# Mutating a minibinder against a C40 family peptidase

Target, a Streptosporangiales C40 family peptidase (possibly a single domain): MNAARQHLGKPYIWGANGPNAFDCSGLVYYVLNQAGIKIGDNTAAGYQMSGKPISGPPQPGDIVFFGQPPTHCGIYIGDGKMIHAPHSGAVVEIDNVAGRSPITFRRFTA

Starting binder, 89 residues: MSLREELEKRMYELKKKLQKEYPDFEFELKVYPPTSKKKGELGVELIIRRRGKKGRYIRAINTGHQYFKSLEEFVKFIEREAKRIIKEQ

Predicted structure:
Amino acid sequence: MNAARQHLGKPYIWGANGPNAFDCSGLVYYVLNQAGIKIGDNTAAGYQMSGKPISGPPQPGDIVFFGQPPTHCGIYIGDGKMIHAPHSGAVVEIDNVAGRSPITFRRFTA
Amino acid sequence: MSLREELEKRMYELKKKLQKEYPDFEFELKVYPPTSKKKGELGVELIIRRRGKKGRYIRAINTGHQYFKSLEEFVKFIEREAKRIIKEQ
Repeated sequence: MNAARQHLGKPYIWGANGPNAFDCSGLVYYVLNQAGIKIGDNTAAGYQMSGKPISGPPQPGDIVFFGQPPTHCGIYIGDGKMIHAPHSGAVVEIDNVAGRSPITFRRFTA
Repeated sequence: MSLREELEKRMYELKKKLQKEYPDFEFELKVYPPTSKKKGELGVELIIRRRGKKGRYIRAINTGHQYFKSLEEFVKFIEREAKRIIKEQ
């Protein structure tokens, strides 16, 4: 899922949906649409209610959610890592998925 | 008092409580007004980092209030999530 990597270093802004800044769900919105997956604007909690739930190993491109209801989300890139827009004052970055629970994954397809 | 002002007051009090309970951590609070249809709700960002650490350890709670029956329940949820994040480091 190379579309997400294009946004590394872009600033976090609450409510932003790209292309120049993102919050956590805004990055998911923008990247999925870049990949031809036409989804509407939503919150992390809203996205957790859609897509196909993943009970087995996640794959790159799956959307990862943290907390219940989710407080955060990102784009899984494999090897226990994600790309996400973490918080105000930070930038879109690669980070570890482990050590953040509860964790769920959803897969979106065109 | 408006819903936003009430949330700001409750969250400021929570921040003080957490600061007292977890003196090794720093807390930065932002409360956001409703902005768009997808985010047409009050939001809270509570940034949590270890005090005095180089290369700051930072976690945030970015959830809007609409999934809760009251601001009290929303603030209680945020408190629980903050404590969980602190335990996870």

The target site consists mostly of loops, carrying the aromatic Tyr12, Trp14 and His87, the polar Ser88, the acidic Asp23 and Asp41, and a Pro69–Pro70 stretch leading into Thr71. All structures and binding outcomes here are computed, and none has been tested experimentally.

Each variant mutates the running best, initially the starting binder, and is compared with it.

## 1. Glycine 43 to isoleucine

Gly43, in the binder's second strand, grazes target Trp14. With isoleucine here, the predicted binding verdict is unfavorable. No reliable pose emerges, perhaps because a branched side chain needs more room than glycine leaves.

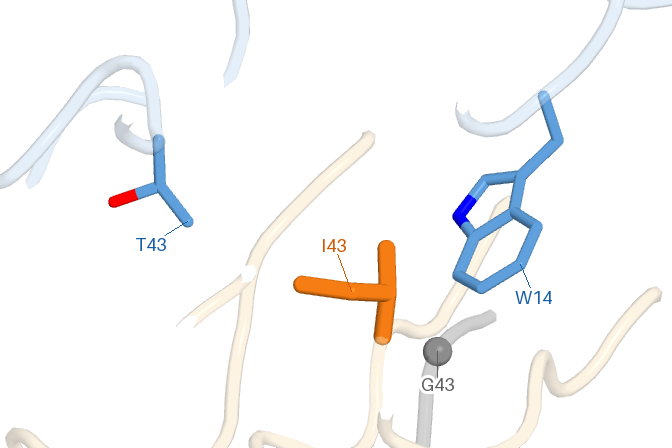
Glycine 43 to isoleucine near target Trp14 and Thr43, with the old residue gray, the new one orange and the target's residues blue. Dashes in these pictures mark polar contacts in a single prediction; the description keeps to bonds found in a majority of the models.

## 2. Glutamate 45 to valine, tyrosine 67 to alanine

Glu45, also in the second strand, lies against target His87 and Ser88, hydrogen-bonding to the serine's side chain and backbone. Loop residue Tyr67 hydrogen-bonds to target Thr43 and rests on Ala45. The variant's predicted affinity is far lower than that of the running best. The complex cannot be placed confidently. Both mutations remove hydrogen-bonding groups, so either could be responsible.

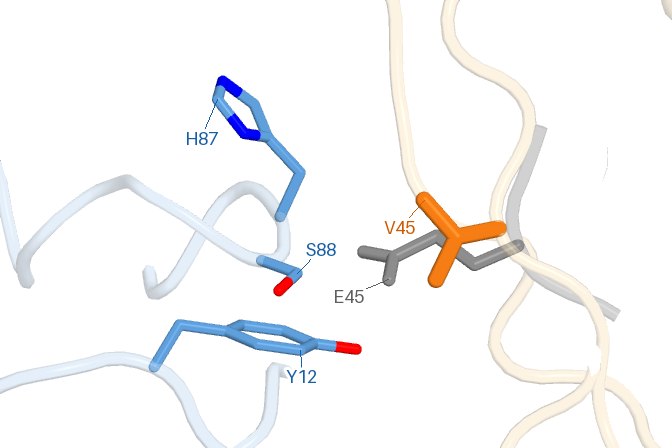
Glutamate 45 to valine, with target Tyr12, His87 and Ser88.

## 3. Glutamate 88 to arginine

Glu88, in the binder's second helix, hydrogen-bonds to target Ser101. The swap has essentially no predicted effect on binding. Arginine only brushes target Gly99, suggesting that the lost bonds contribute little.

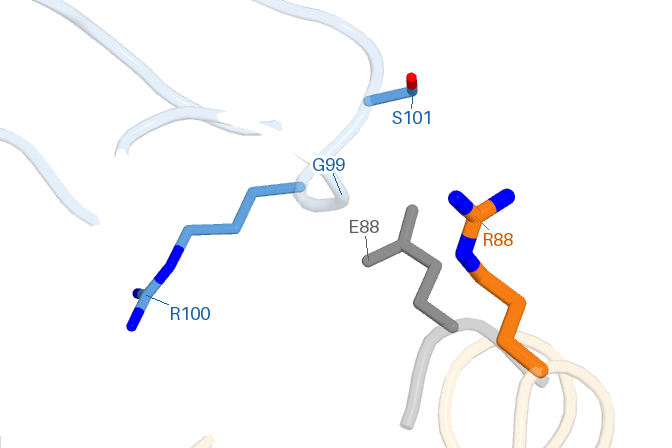
Glutamate 88 to arginine, with target Gly99, Arg100 and Ser101.

## 4. Glutamate 45 to isoleucine, arginine 84 to glutamine

Glu45 bonds to target Ser88, while Arg84, in the second helix, leans on target Ser101 and bonds to its backbone. For this pair, the computed verdict is strongly unfavorable. There is no dependable pose. Isoleucine cannot replace the glutamate's hydrogen bonds, a plausible cause, though the mutation at 84 may contribute.

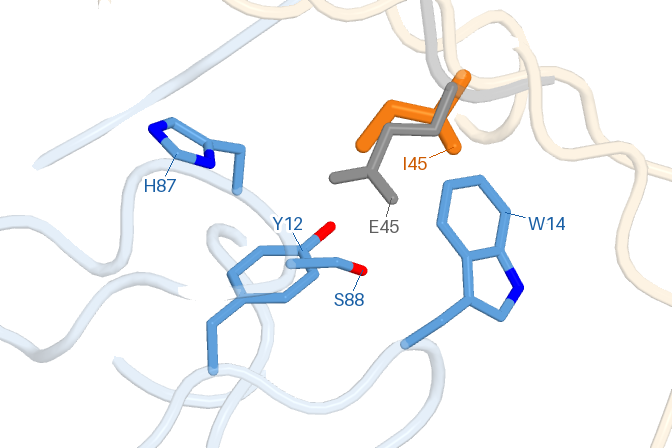
Glutamate 45 to isoleucine, laid onto the earlier pose, with target Trp14, His87 and Ser88.

## 5. Phenylalanine 68 to methionine

Phe68, in a binder loop, makes marginal contact with target Pro69. Affinity is expected to stay about the same. Methionine touches the proline just as lightly, so the ring seems dispensable. Elsewhere, binder Arg84 gains contact with target Pro102, and binder Ala60 leaves target His87.

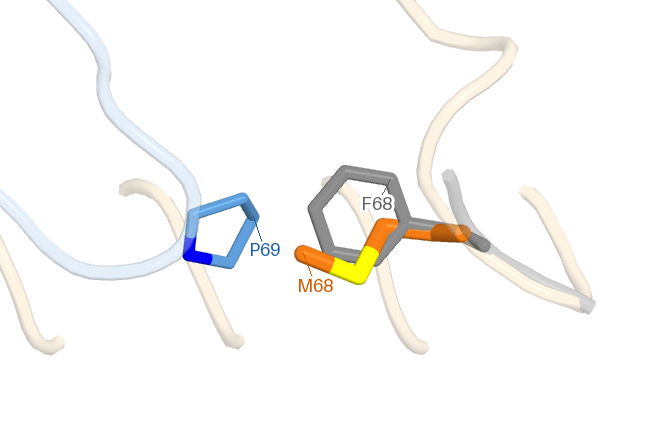
Phenylalanine 68 to methionine, with target Pro69.

## 6. Glutamate 45 to leucine, phenylalanine 77 to aspartate

Glu45 sits against target His87 and Ser88, and Phe77, in the second helix, covers target Pro69 and Thr71. The modeled effect on binding is very unfavorable. No convincing pose remains. A polar contact turns hydrophobic and a hydrophobic one turns charged, and either mismatch might suffice.

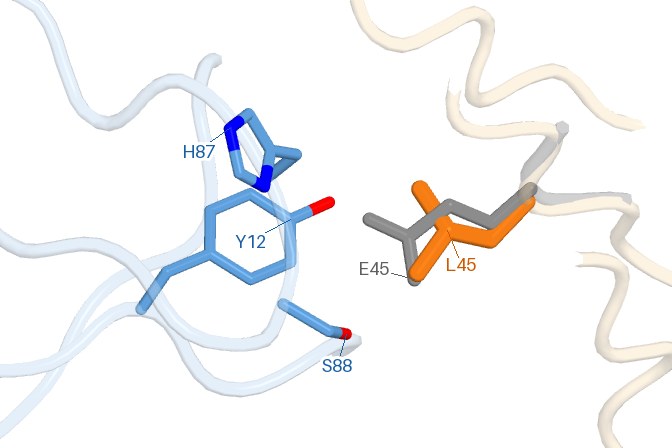
Glutamate 45 to leucine, laid onto the earlier pose, with target Tyr12, His87 and Ser88.

## 7. Alanine 60 to glutamate

Ala60, in the third strand, rests on target His87. The predicted verdict is neutral. Glutamate hydrogen-bonds to target His72 and meets Pro86 instead. The cost of drawing a charge out of water may cancel the benefit.

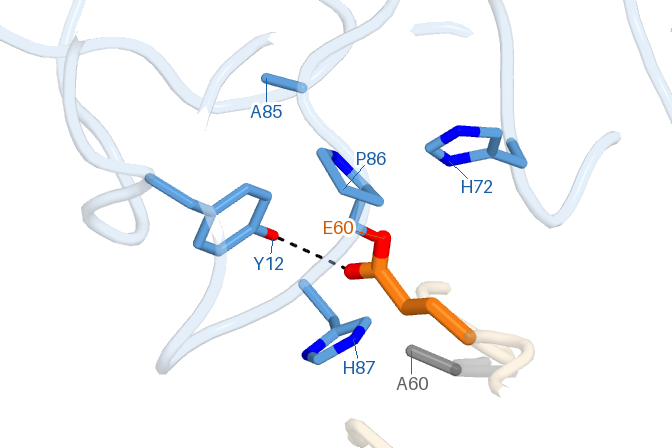
Alanine 60 to glutamate, with target His72, Pro86 and His87.

## 8. Tyrosine 32 to leucine, phenylalanine 77 to alanine

Tyr32, in the first strand, lies on target Trp14 and hydrogen-bonds to Ser88, while Phe77 covers target Pro69 and Thr71. Computed affinity is lower than that of the running best.

Leucine keeps the Trp14 contact but cannot bond to Ser88, and alanine has no lasting target contact. Either loss could explain the decline. Binder Lys30 also leaves target Ser88, although binder Pro33 gains a backbone hydrogen bond to target Trp14.

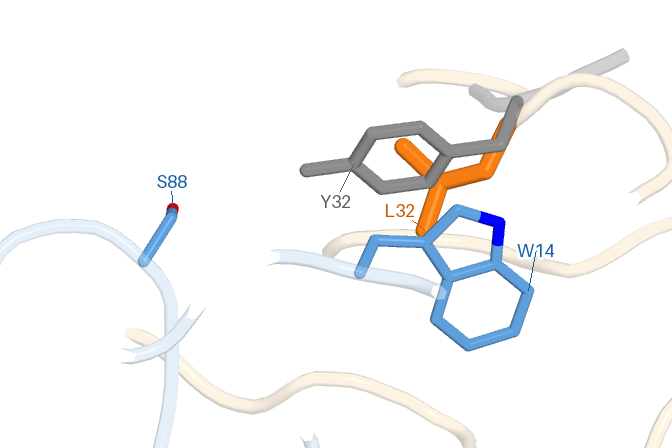
Tyrosine 32 to leucine, with target Trp14 and Ser88.

## 9. Lysine 39 to glutamate, glutamate 45 to tryptophan

Loop residue Lys39 has no persistent target contact, whereas Glu45 bonds to target Ser88. Together, the mutations are predicted to harm binding severely. The pose becomes uncertain. Tryptophan may crowd the target's His87–Ser88 loop, but the charge reversal at 39 could also matter.

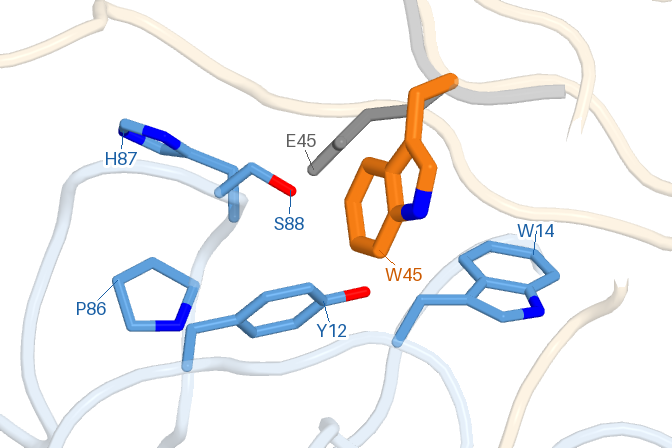
Glutamate 45 to tryptophan, laid onto the earlier pose, with target Trp14, His87 and Ser88.

## 10. Tyrosine 32 to glutamine, arginine 56 to alanine

Tyr32 contacts target Trp14 and Ser88, and loop residue Arg56 has no regular target partner. The predicted verdict is favorable, and this variant becomes the running best.

Glutamine keeps both the Trp14 packing and the Ser88 hydrogen bond, while alanine grazes target Arg100. Binder Pro33 gains a backbone bond to target Trp14, and binder Thr35 settles on target Trp14 and Gly15, though binder Lys38 loses its salt bridge to target Asp23. A slimmer residue 32 may let the loop approach, or removing Arg56 may ease repulsion from target Arg100; neither mutation is tested alone.

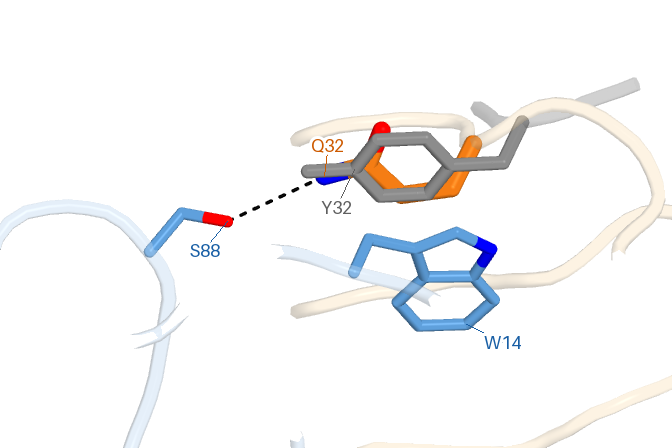
Tyrosine 32 to glutamine, with target Trp14 and Ser88.

## 11. Lysine 37 to glycine

In the running best, loop residue Lys37 forms a salt bridge with target Asp23, hydrogen-bonds to Ser25 and touches Asp41 and Asn42. Modeled affinity is much lower with glycine. No trustworthy pose is found, probably because the acidic patch loses its positive partner and the binder loop becomes more flexible.

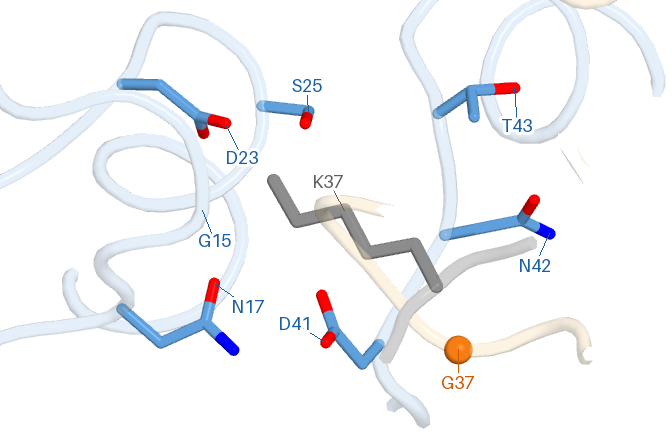
Lysine 37 to glycine, with target Asp23, Ser25, Asp41 and Asn42.

## 12. Phenylalanine 77 to leucine

Phe77 now spans target Gln68, Pro69 and Thr71. The expected effect on binding is unfavorable. Leucine reaches only Thr71, and the pose shifts. Binder Ile58 replaces Ile47 against target His87, and binder Tyr67 meets target Gly46, while binder Lys30 and Lys37 lose contacts. This surface seems to need the ring's breadth as well as its hydrophobicity.

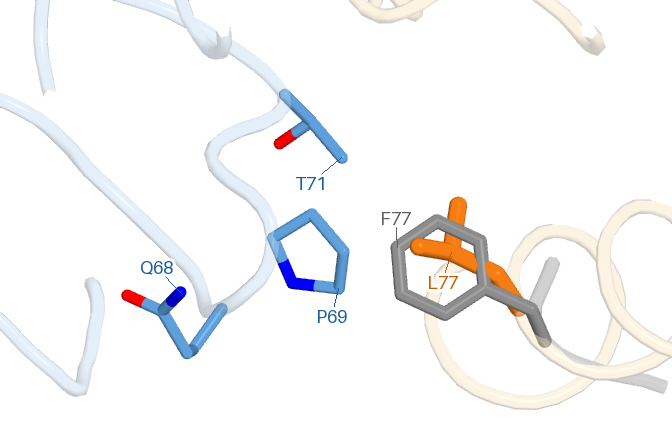
Phenylalanine 77 to leucine, with target Gln68, Pro69 and Thr71.

## 13. Valine 44 to leucine, arginine 49 to methionine

In the second strand, Val44 skims target Trp14 and Arg49 skims target His87. The computed verdict is unfavorable. Leucine still only skims Trp14, and methionine has no stable contact. Binder Asn62 gains a bond to the backbone of target Pro86, and binder Lys37 leaves target Asn42. These small changes do not clearly explain the result.

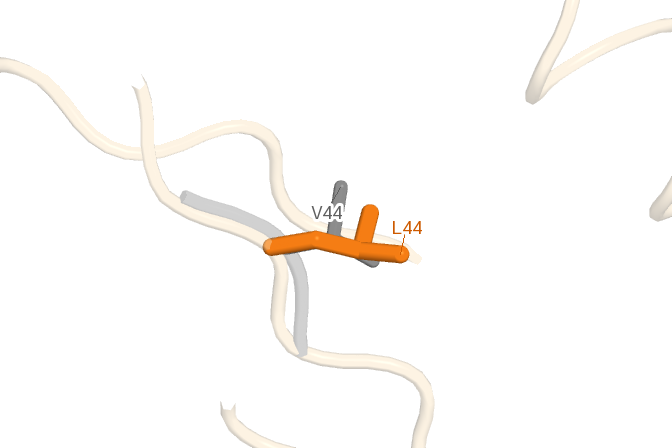
Valine 44 to leucine, with no target residue close enough to draw.

## 14. Lysine 30 to arginine, glycine 55 to leucine

Lys30, in the first strand, rests on target Ser88, and loop residue Gly55 lightly touches target Arg100. Predicted affinity falls far below that of the running best. The binder has no well-defined placement. Leucine may strain a loop shape that requires glycine, but the bulkier arginine cannot be excluded.

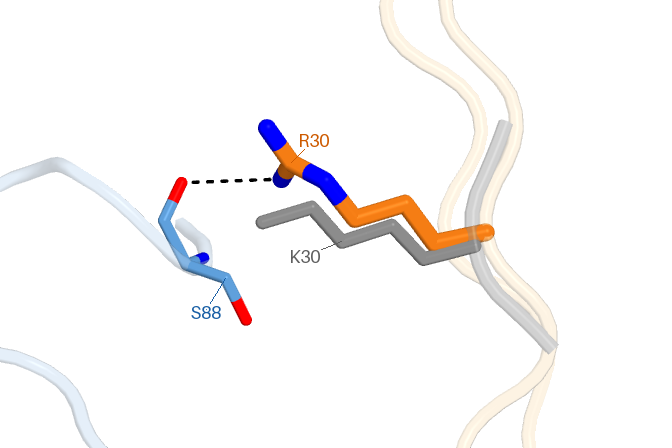
Lysine 30 to arginine, with target Ser88.

## 15. Alanine 60 to asparagine

Ala60 now makes only glancing contact with target Trp14 and Thr71. The modeled effect on binding is strongly favorable, making this variant the running best.

The pose shifts, and asparagine nestles against target Tyr12 and His87, hydrogen-bonding to both the side chain and backbone of Ser88. Binder Lys38 engages target Asp23, Ser25 and Asp41, while binder Lys30, Thr35 and Lys37 give up contacts. A short, neutral amide can both donate and accept hydrogen bonds, and apparently fits here better than the longer, charged glutamate.

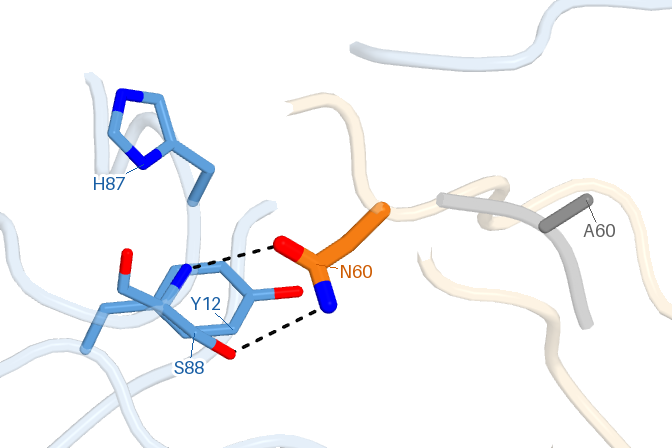
Alanine 60 to asparagine, with the old binder laid onto the new pose beside target Tyr12, His87 and Ser88.

## 16. Proline 33 to leucine

Loop residue Pro33 hydrogen-bonds through its backbone to target Trp14. The predicted verdict is neutral. Leucine keeps that bond, which likely explains why the side chain matters little.

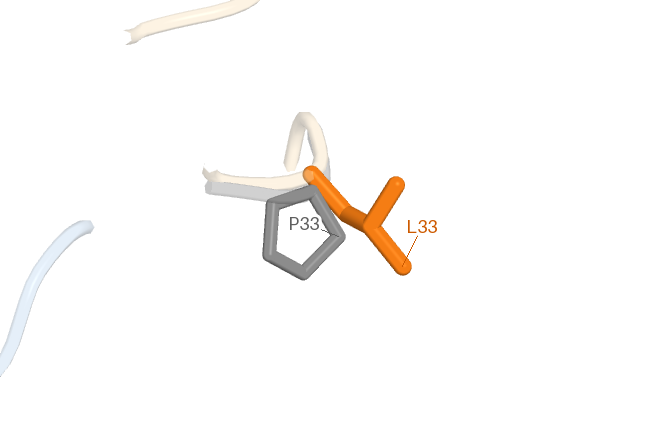
Proline 33 to leucine, with no target residue near enough to draw.

## 17. Threonine 63 to proline

Loop residue Thr63 makes a backbone hydrogen bond to target Thr43, lies against Pro69 and bonds to the backbone of Pro70. Expected affinity is far lower than that of the running best. No credible pose results. Proline lacks both the hydroxyl and the backbone NH, and its ring probably distorts this closely fitted loop.

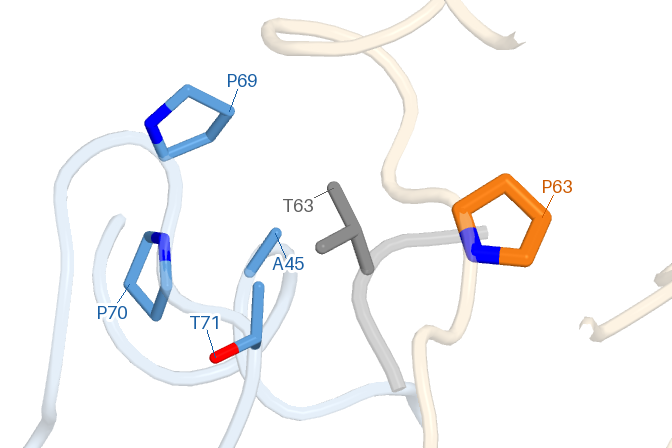
Threonine 63 to proline, laid onto the earlier pose, with target Pro69, Pro70 and Thr71.

## The best design

Variant 15 is the best overall: MSLREELEKRMYELKKKLQKEYPDFEFELKVQPPTSKKKGELGVELIIRRRGKKGAYIRNINTGHQYFKSLEEFVKFIEREAKRIIKEQ

It carries tyrosine 32 to glutamine, arginine 56 to alanine and alanine 60 to asparagine. Its interface is modeled confidently, and its predicted binding is far better than the starting binder's.

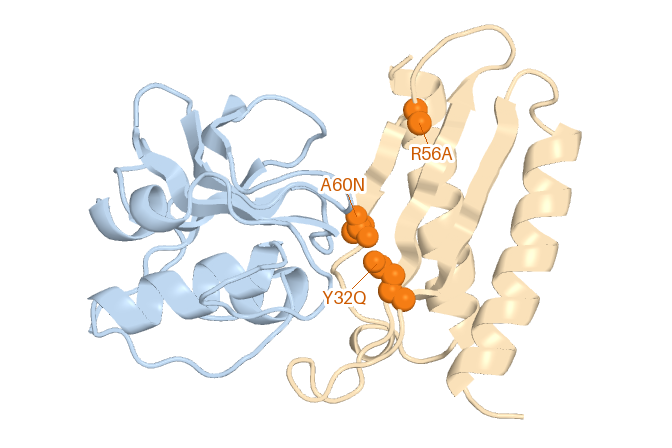
The final complex, with the target pale blue, the binder pale orange and the mutated side chains as orange spheres.

## What this target wants

The predictions favor polar partners for target Ser88, supplied by binder Asn60 and Glu45. Every hydrophobic replacement at 45 fares much worse, although each comes with a second mutation.

They also favor a lysine-bearing binder loop at 37–38 facing target Asp23 and Asp41, and a broad aromatic at binder position 77 over target Pro69 and Thr71. Binder Gln32 and the backbone at 33 meet target Trp14. Binder Asn62 and Thr63 form a hydrogen-bonded stretch against target Thr43, Ala44, Pro70 and Thr71.

Binder positions 33, 68 and 88 tolerate the substitutions tried. The predictions argue against bulk at binder position 43, glycine at 37, a smaller side chain at 77 and proline at 63.